Client: The target is a DUF6841 domain-containing protein from Mycobacteriaceae.

Target sequence: MPLDADSVDRWIAEYLGTFAACARGEVDMATLLPYYGVPLIFTSADGVTTVMTDDEAAAVIQSLIDGLRANGYHRTEVLHPEVTMLNSSSAVYRAAMSRRNSQNEEIDCPTVTYIVTDDVAGPRIVLLAAG

Starting minibinder sequence: GEEERKRREIAENEEALEELAEQITEYMAARGFVLEKFDFGAYLAYALQNFDDEDVFPFFRLLTAYILTYRRNMYDIAALES

Consultant: All the structures and binding outcomes we discuss are computed predictions, not measurements.

Client: How does the binder fare with Y70F and M74I, both in helix 3?

Consultant: Predicted binding is weaker. Phe70 rests against the target's Pro39 and Met52 just as Tyr70 does, while position 74 stays at the margin, grazing Pro39 and Met52 instead of Val38 and Met52. Other contacts shift, with binder Phe40 losing target Thr50 and binder Leu44 losing target Ile41. The missing hydroxyl or the branched isoleucine could be responsible, but this variant cannot separate them.

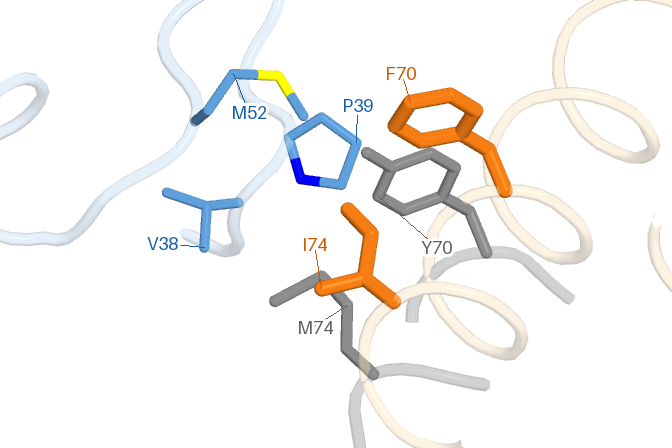
Y70F and M74I, with old side chains in gray, new ones in orange, and target Val38, Pro39 and Met52 in blue. Dashes in these pictures mark polar contacts in a single prediction; the text follows the consensus of the predictions, so the two can differ.

Client: What about R61M in helix 3?

Consultant: It weakens predicted binding. Methionine lies against the target's Leu86, as arginine does, so the contacts offer no explanation. Arginine's charged, hydrogen-bonding tip may supply something a nonpolar chain cannot.

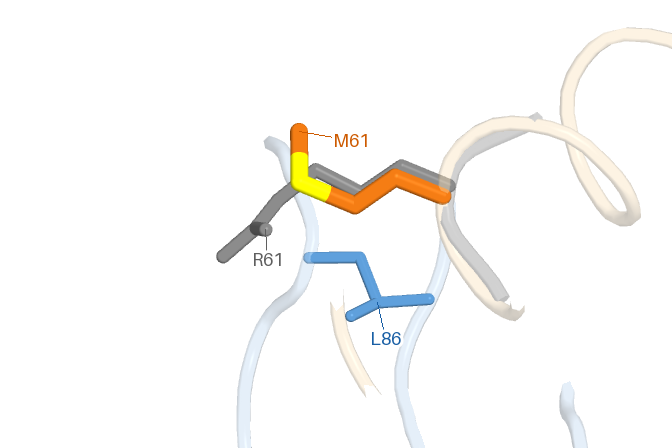
R61M beside target Leu86.

Client: And G41F, in helix 2?

Consultant: This variant is predicted to bind more weakly. Gly41 only skims Val48 and Thr50 on a target strand. The phenylalanine settles against Thr50, but the binder's neighboring Phe40 loses its own contact there. A side chain at 41 may interfere with how the helix sits on the strand.

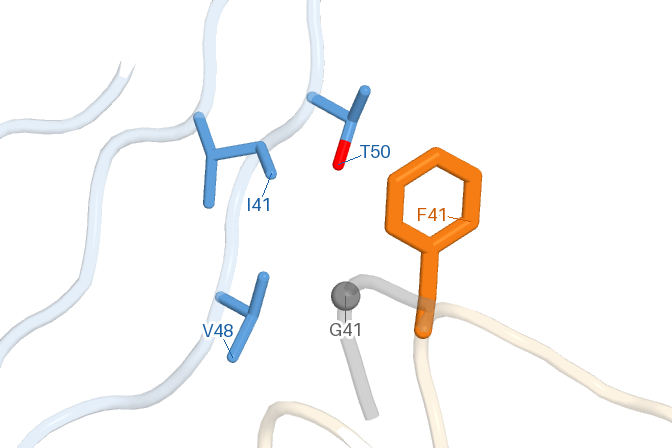
G41F with target Ile41, Val48 and Thr50.

Client: What does L68F do in helix 3?

Consultant: Predicted binding falls. Leu68 sits against the target's Thr117, whereas the ring meets Asp118 instead. An acidic residue is plausibly a poorer partner for a hydrophobic side chain than threonine, with its methyl group.

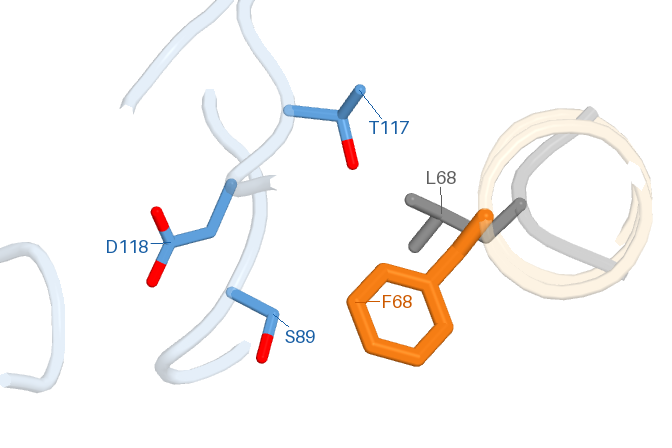
L68F near target Ser89, Thr117 and Asp118.

Client: Suppose K6L in helix 1 comes together with V56L in helix 3.

Consultant: Predicted binding is stronger, and both substitutions enter the parent sequence, the design that subsequent variants are built on and compared with. Position 6 has no lasting contact with the target either way, and Leu56, like Val56, only brushes the target's Arg94. Binder Phe40 even loses target Thr50, so the contacts don't explain the gain. Leucine suits a helix better than valine does, which might help, but neither substitution can be credited alone.

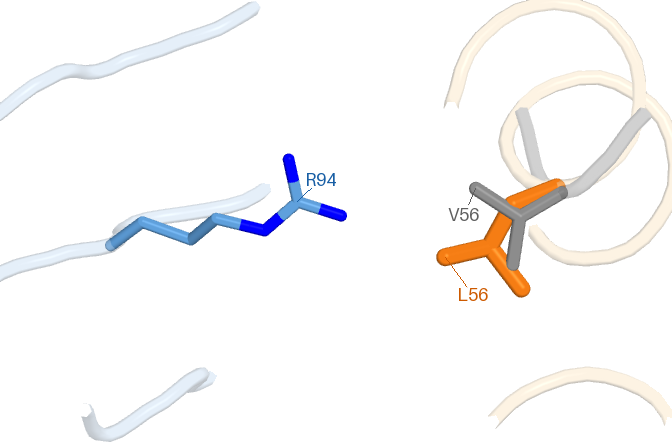
V56L next to target Arg94.

Client: How does R71Q in helix 3 compare?

Consultant: It gives weaker predicted binding than the parent sequence. Arg71 forms a hydrogen bond to the target's Thr117 and a salt bridge with its loop residue Asp119. Glutamine trades these for a hydrogen bond to the backbone of target Val38. A neutral amide probably cannot make up for the lost charge pair.

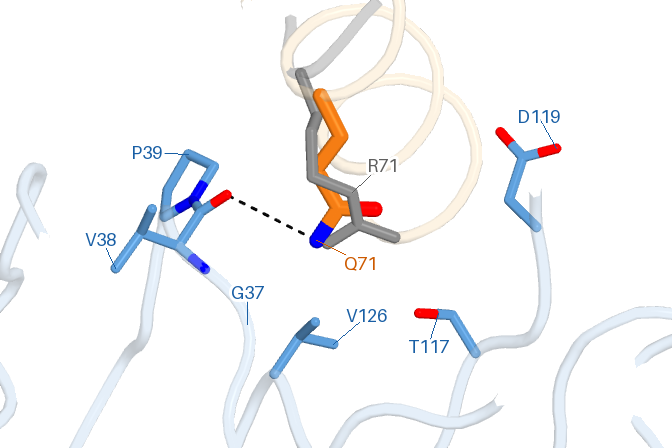
R71Q among target residues including Val38, Thr117 and Asp119.

Client: What happens with F57L plus R61H, a turn apart in helix 3?

Consultant: Together they reduce predicted binding. Phe57 spreads over the target's Thr84, Leu86, Val92 and Arg94, while the smaller leucine hardly reaches Thr84 and Leu86. His61 still leans on target Leu86 but lacks the hydrogen bond that Arg61 makes to its backbone in this parent sequence. Either the poorer coverage of the strands or the lost bond could matter.

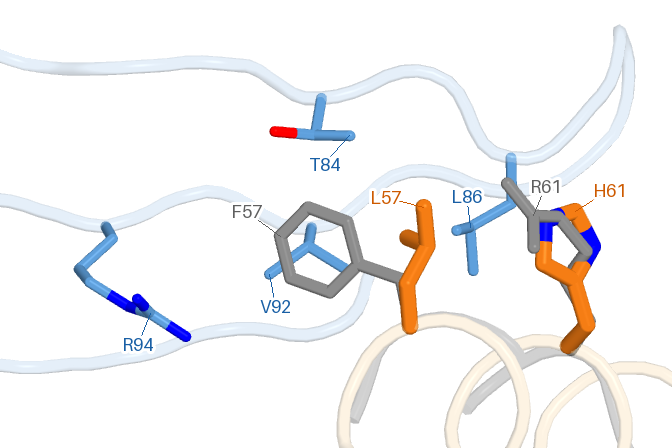
F57L and R61H with target Thr84, Leu86, Val92 and Arg94.

Client: And Q49E in helix 2 with N73L in helix 3?

Consultant: Predicted binding is about the same, so the parent sequence stays. Neither position engages the target consistently, before or after, which may be why an added charge and a new hydrophobic group are tolerated.

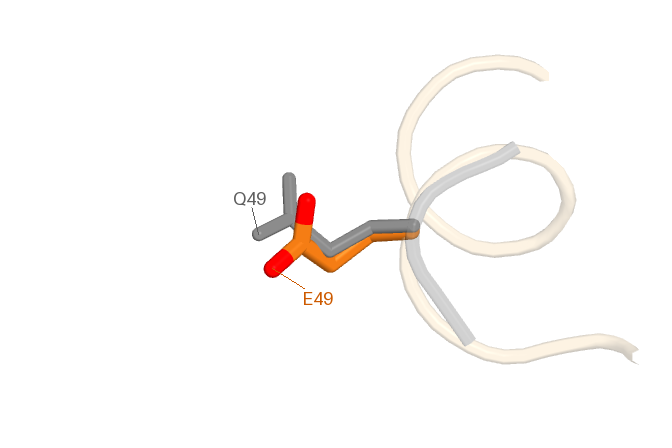
Q49E, with no target residue near enough to be drawn.

Client: What is the result of L56Y in helix 3?

Consultant: Much weaker predicted binding. Tyrosine presses against the target's Arg94, which Leu56 only grazes, and the binder's Phe57 loses its contact with that arginine. The new ring seems to compete with its neighbor, so an added contact need not be a net gain.

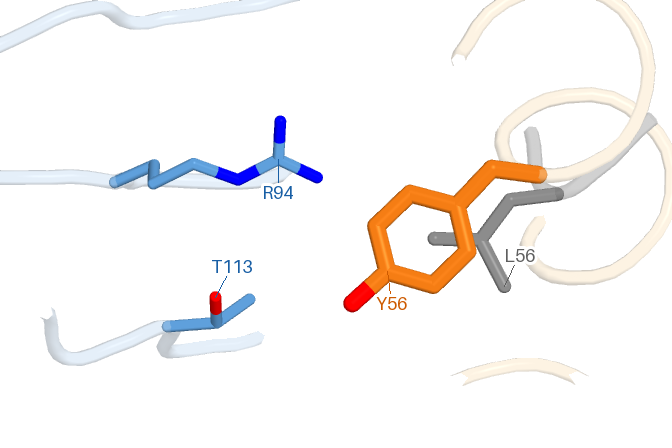
L56Y with target Arg94 and Thr113.

Client: How about L56F combined with M74Y in the same helix?

Consultant: Binding is predicted to be far weaker. Phe56 has no stable contact with the target. Tyr74 engages more than the peripheral Met74 does, lying against target Val38, Thr53 and Asp54 and hydrogen bonding to the Asp54 backbone. However, binder Asp53 loses its salt bridge with target Arg94, and binder Phe57 and Leu44 lose target Thr84 and Leu127, respectively. Given L56Y, a ring at 56 is a reasonable suspect, though M74Y may contribute.

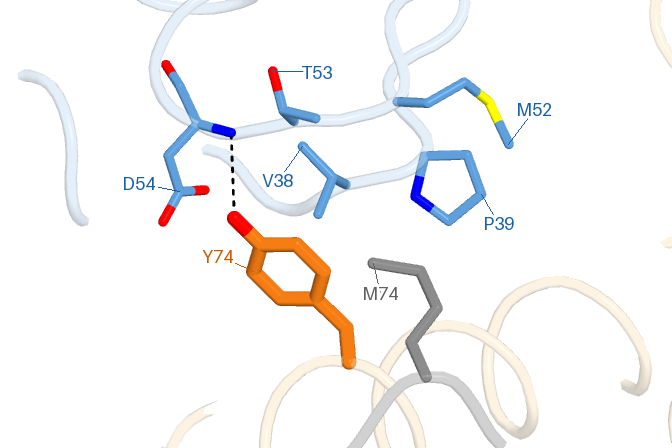
M74Y near target Val38, Pro39, Met52, Thr53 and Asp54.

Client: What does I67V do, in helix 3?

Consultant: It leaves predicted binding essentially unchanged and is not kept. Valine is a carbon shorter than isoleucine but still reaches Val126 on a target strand, apparently preserving enough hydrophobic contact.

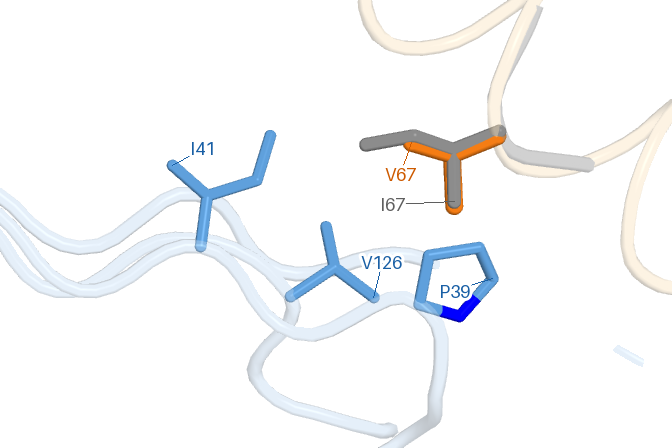
I67V with target Pro39, Ile41 and Val126.

Client: And I67M at that position?

Consultant: Predicted binding again holds level, so Ile67 stays. The longer, flexible methionine keeps target Val126 and adds Pro39 and Ile41, with no evident benefit. This site appears to accept aliphatic side chains of several shapes.

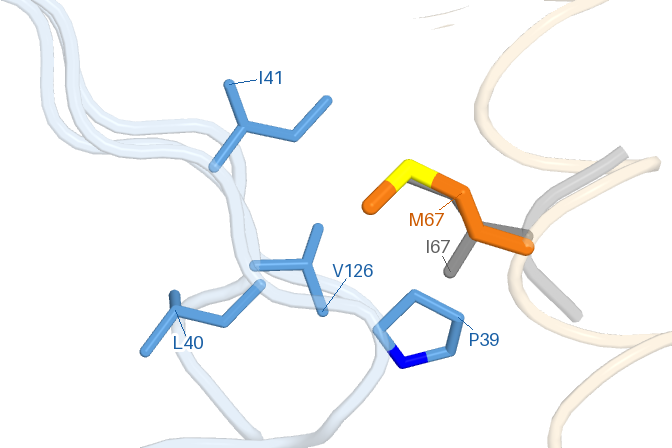
I67M with target Pro39, Leu40, Ile41 and Val126.

Client: How does R72K in helix 3 turn out?

Consultant: It strengthens predicted binding and joins the parent sequence. Both side chains are positive, and neither holds a contact with the target. Nearby, binder Met74 now rests on target Val38, while binder Arg71 comes close to the like charge of target Arg124. A subtle repositioning of this part of the helix is possible, but these mixed changes give no clear explanation.

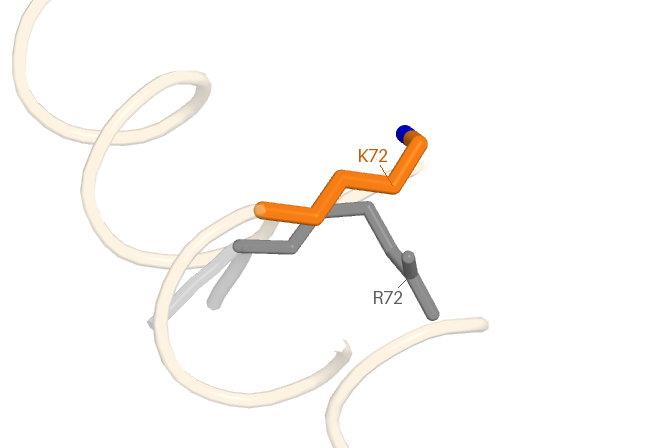
R72K, with no target residue within drawing range.

Client: What about G41L in helix 2?

Consultant: Predicted binding drops sharply. Where glycine just brushes the target's Val48, leucine lies against Thr50. Over in helix 3, binder Leu68 and Met74 lose target Asp119 and Val38, hinting that the whole binder shifts. Together with G41F, this suggests that bulky side chains fit poorly here, although the penalty does not simply track size.

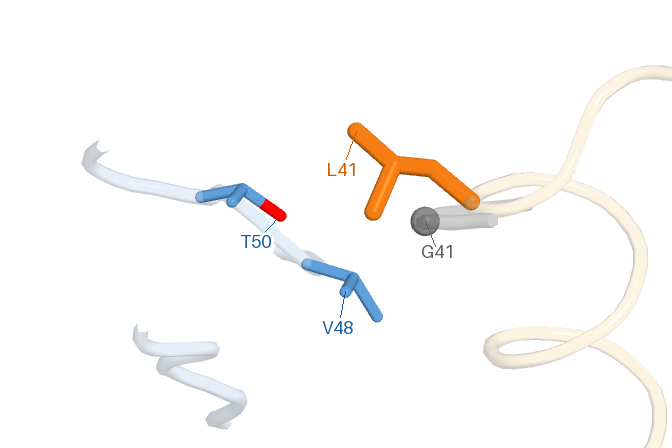
G41L beside target Val48 and Thr50.

Client: And L44A, a turn further along helix 2?

Consultant: Predicted binding is stronger, and Ala44 is carried forward. Leu44 contacts the target's Ile41 and Leu127, and alanine keeps only Ile41. In exchange, the binder's Phe40 gains contact with target Pro39, Ile41 and Thr50. The likely reading is that a small, helix-friendly residue lets helix 2 settle so that the ring fits better.

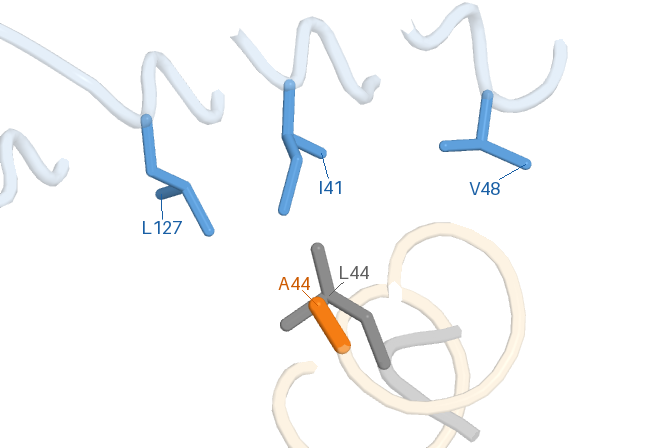
L44A with target Ile41, Val48 and Leu127.

Client: What comes of Q49L in helix 2 with D53E in helix 3?

Consultant: There is no appreciable change in predicted binding, and neither is adopted. Position 49 gives up a faint contact with target Ser44. Glu53 loses the salt bridge that Asp53 makes with target Arg94 and sits near the similarly charged target Glu82, while binder Phe57 also loses Arg94. These changes look unfavorable, so the bridge may be dispensable, unless Q49L compensates.

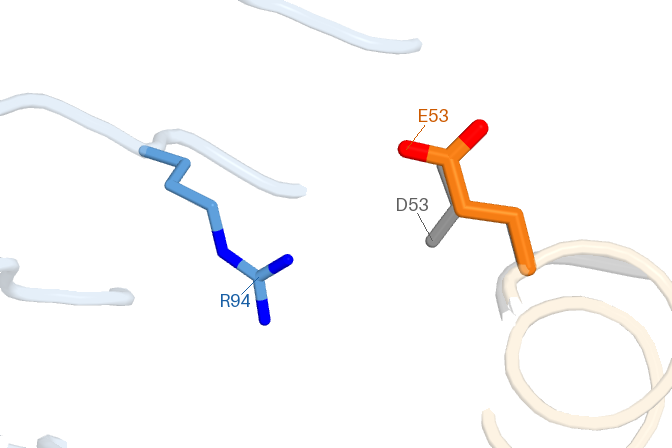
D53E near target Arg94.

Client: How does R71L fare in helix 3?

Consultant: Its predicted binding is much weaker. In this parent sequence, Arg71 pairs with target Asp119 and hydrogen bonds to the backbone of target Val38. Leucine can do neither and merely skims both. Binder Thr64 also loses its hydrogen bond to target Ser90. The milder setback with glutamine, which bonds to that backbone, suggests that both charge and hydrogen bonding count here, outweighing any repulsion from target Arg124.

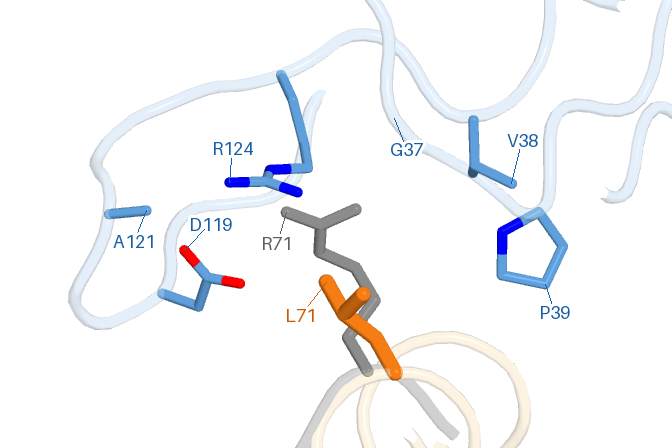
R71L among target residues including Val38, Asp119 and Arg124.

Client: What about A44F in helix 2?

Consultant: Weaker binding is predicted. The ring keeps alanine's contact with target Ile41 and adds Val48 and Leu127, but the binder's Leu48 loses its place on Leu127. Alanine outranks both leucine and phenylalanine, which suggests that bulk at 44 keeps neighboring residues from seating well.

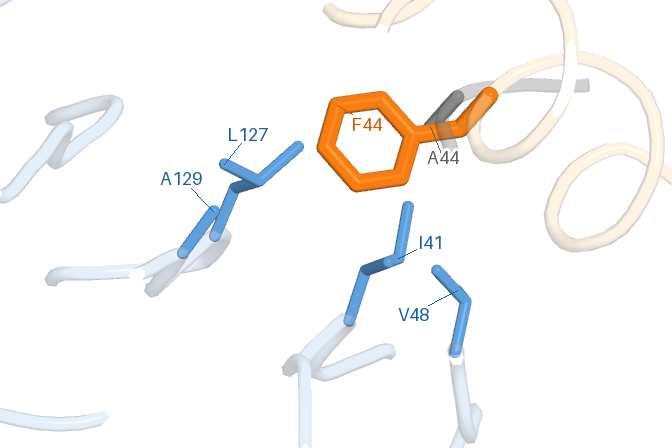
A44F with target Ile41, Val48, Leu127 and Ala129.

Client: And L63G in helix 3?

Consultant: It greatly weakens predicted binding. Leu63 rests on the target's Ile41, and glycine has no side chain to reach it. Binder Phe40 also comes away from target Pro39, Thr50 and Met52. Glycine probably leaves a hydrophobic gap and may loosen the helix as well.

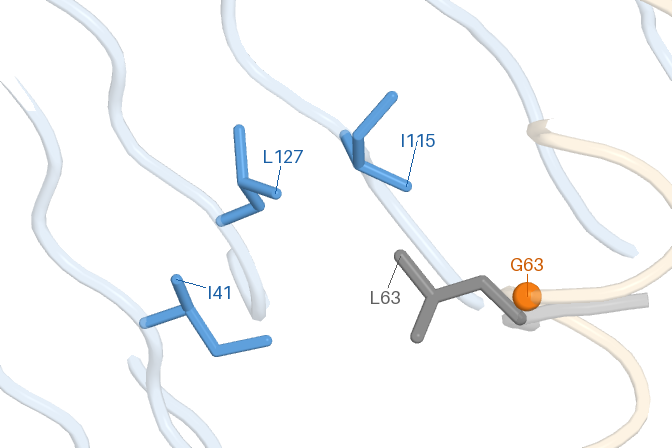
L63G with target Ile41, Ile115 and Leu127.

Client: Which design is best overall?

Consultant: The one carrying K6L, L44A, V56L and R72K. Its predicted binding is far stronger than that of the starting design, and its interface is modelled with confidence.

Final sequence: GEEERLRREIAENEEALEELAEQITEYMAARGFVLEKFDFGAYAAYALQNFDDEDLFPFFRLLTAYILTYRKNMYDIAALES

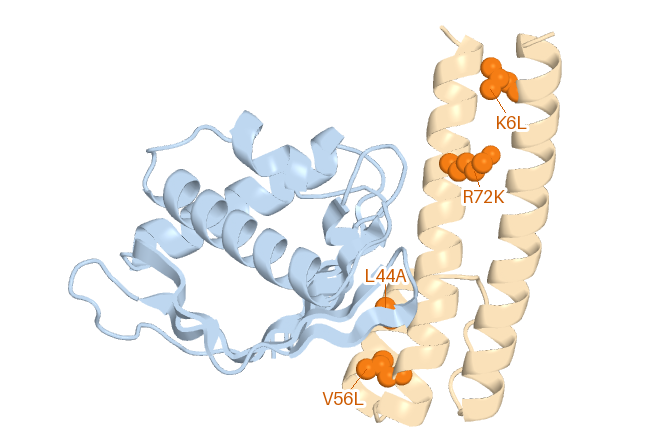
The whole final complex, with the target in pale blue, the binder in pale orange, and side chains that differ from the start as orange spheres.

Client: So what does this target want from a binder?

Consultant: The predictions favor a largely hydrophobic face, formed by helices 2 and 3, laid across the target's strands. On helix 2, they favor small residues at 41 and 44, glycine and alanine here, alongside Phe40, which covers target Pro39, Ile41, Thr50 and Met52.

On helix 3, they favor leucine at 63 against target Ile41, leucine at 68 against target Thr117, and arginine at 61 by target Leu86. Isoleucine, valine or methionine can serve at 67 against target Val126. The binder's Phe57 and Phe60 provide aromatic cover around target Leu86, and its Tyr70 covers target Pro39 and Met52, though no variant isolates their contributions, or that of Phe40.

Among the polar contacts, the clearest preference is for arginine at 71, reaching Asp119 and the Val38 backbone in the target's loops. Binder Thr64 and Tyr75 add modelled hydrogen bonds to target Ser90 and Asp119, respectively. Lys72 and the Leu6 and Leu56 pair are also favored in the binder, for reasons the contacts leave open.

The predictions argue against bulk at binder positions 41 and 44, aromatic rings at 56 and 68, glycine at 63, and a neutral residue at 71. More generally, they favor side chains that leave their neighbors well seated over ones that simply touch more of the target.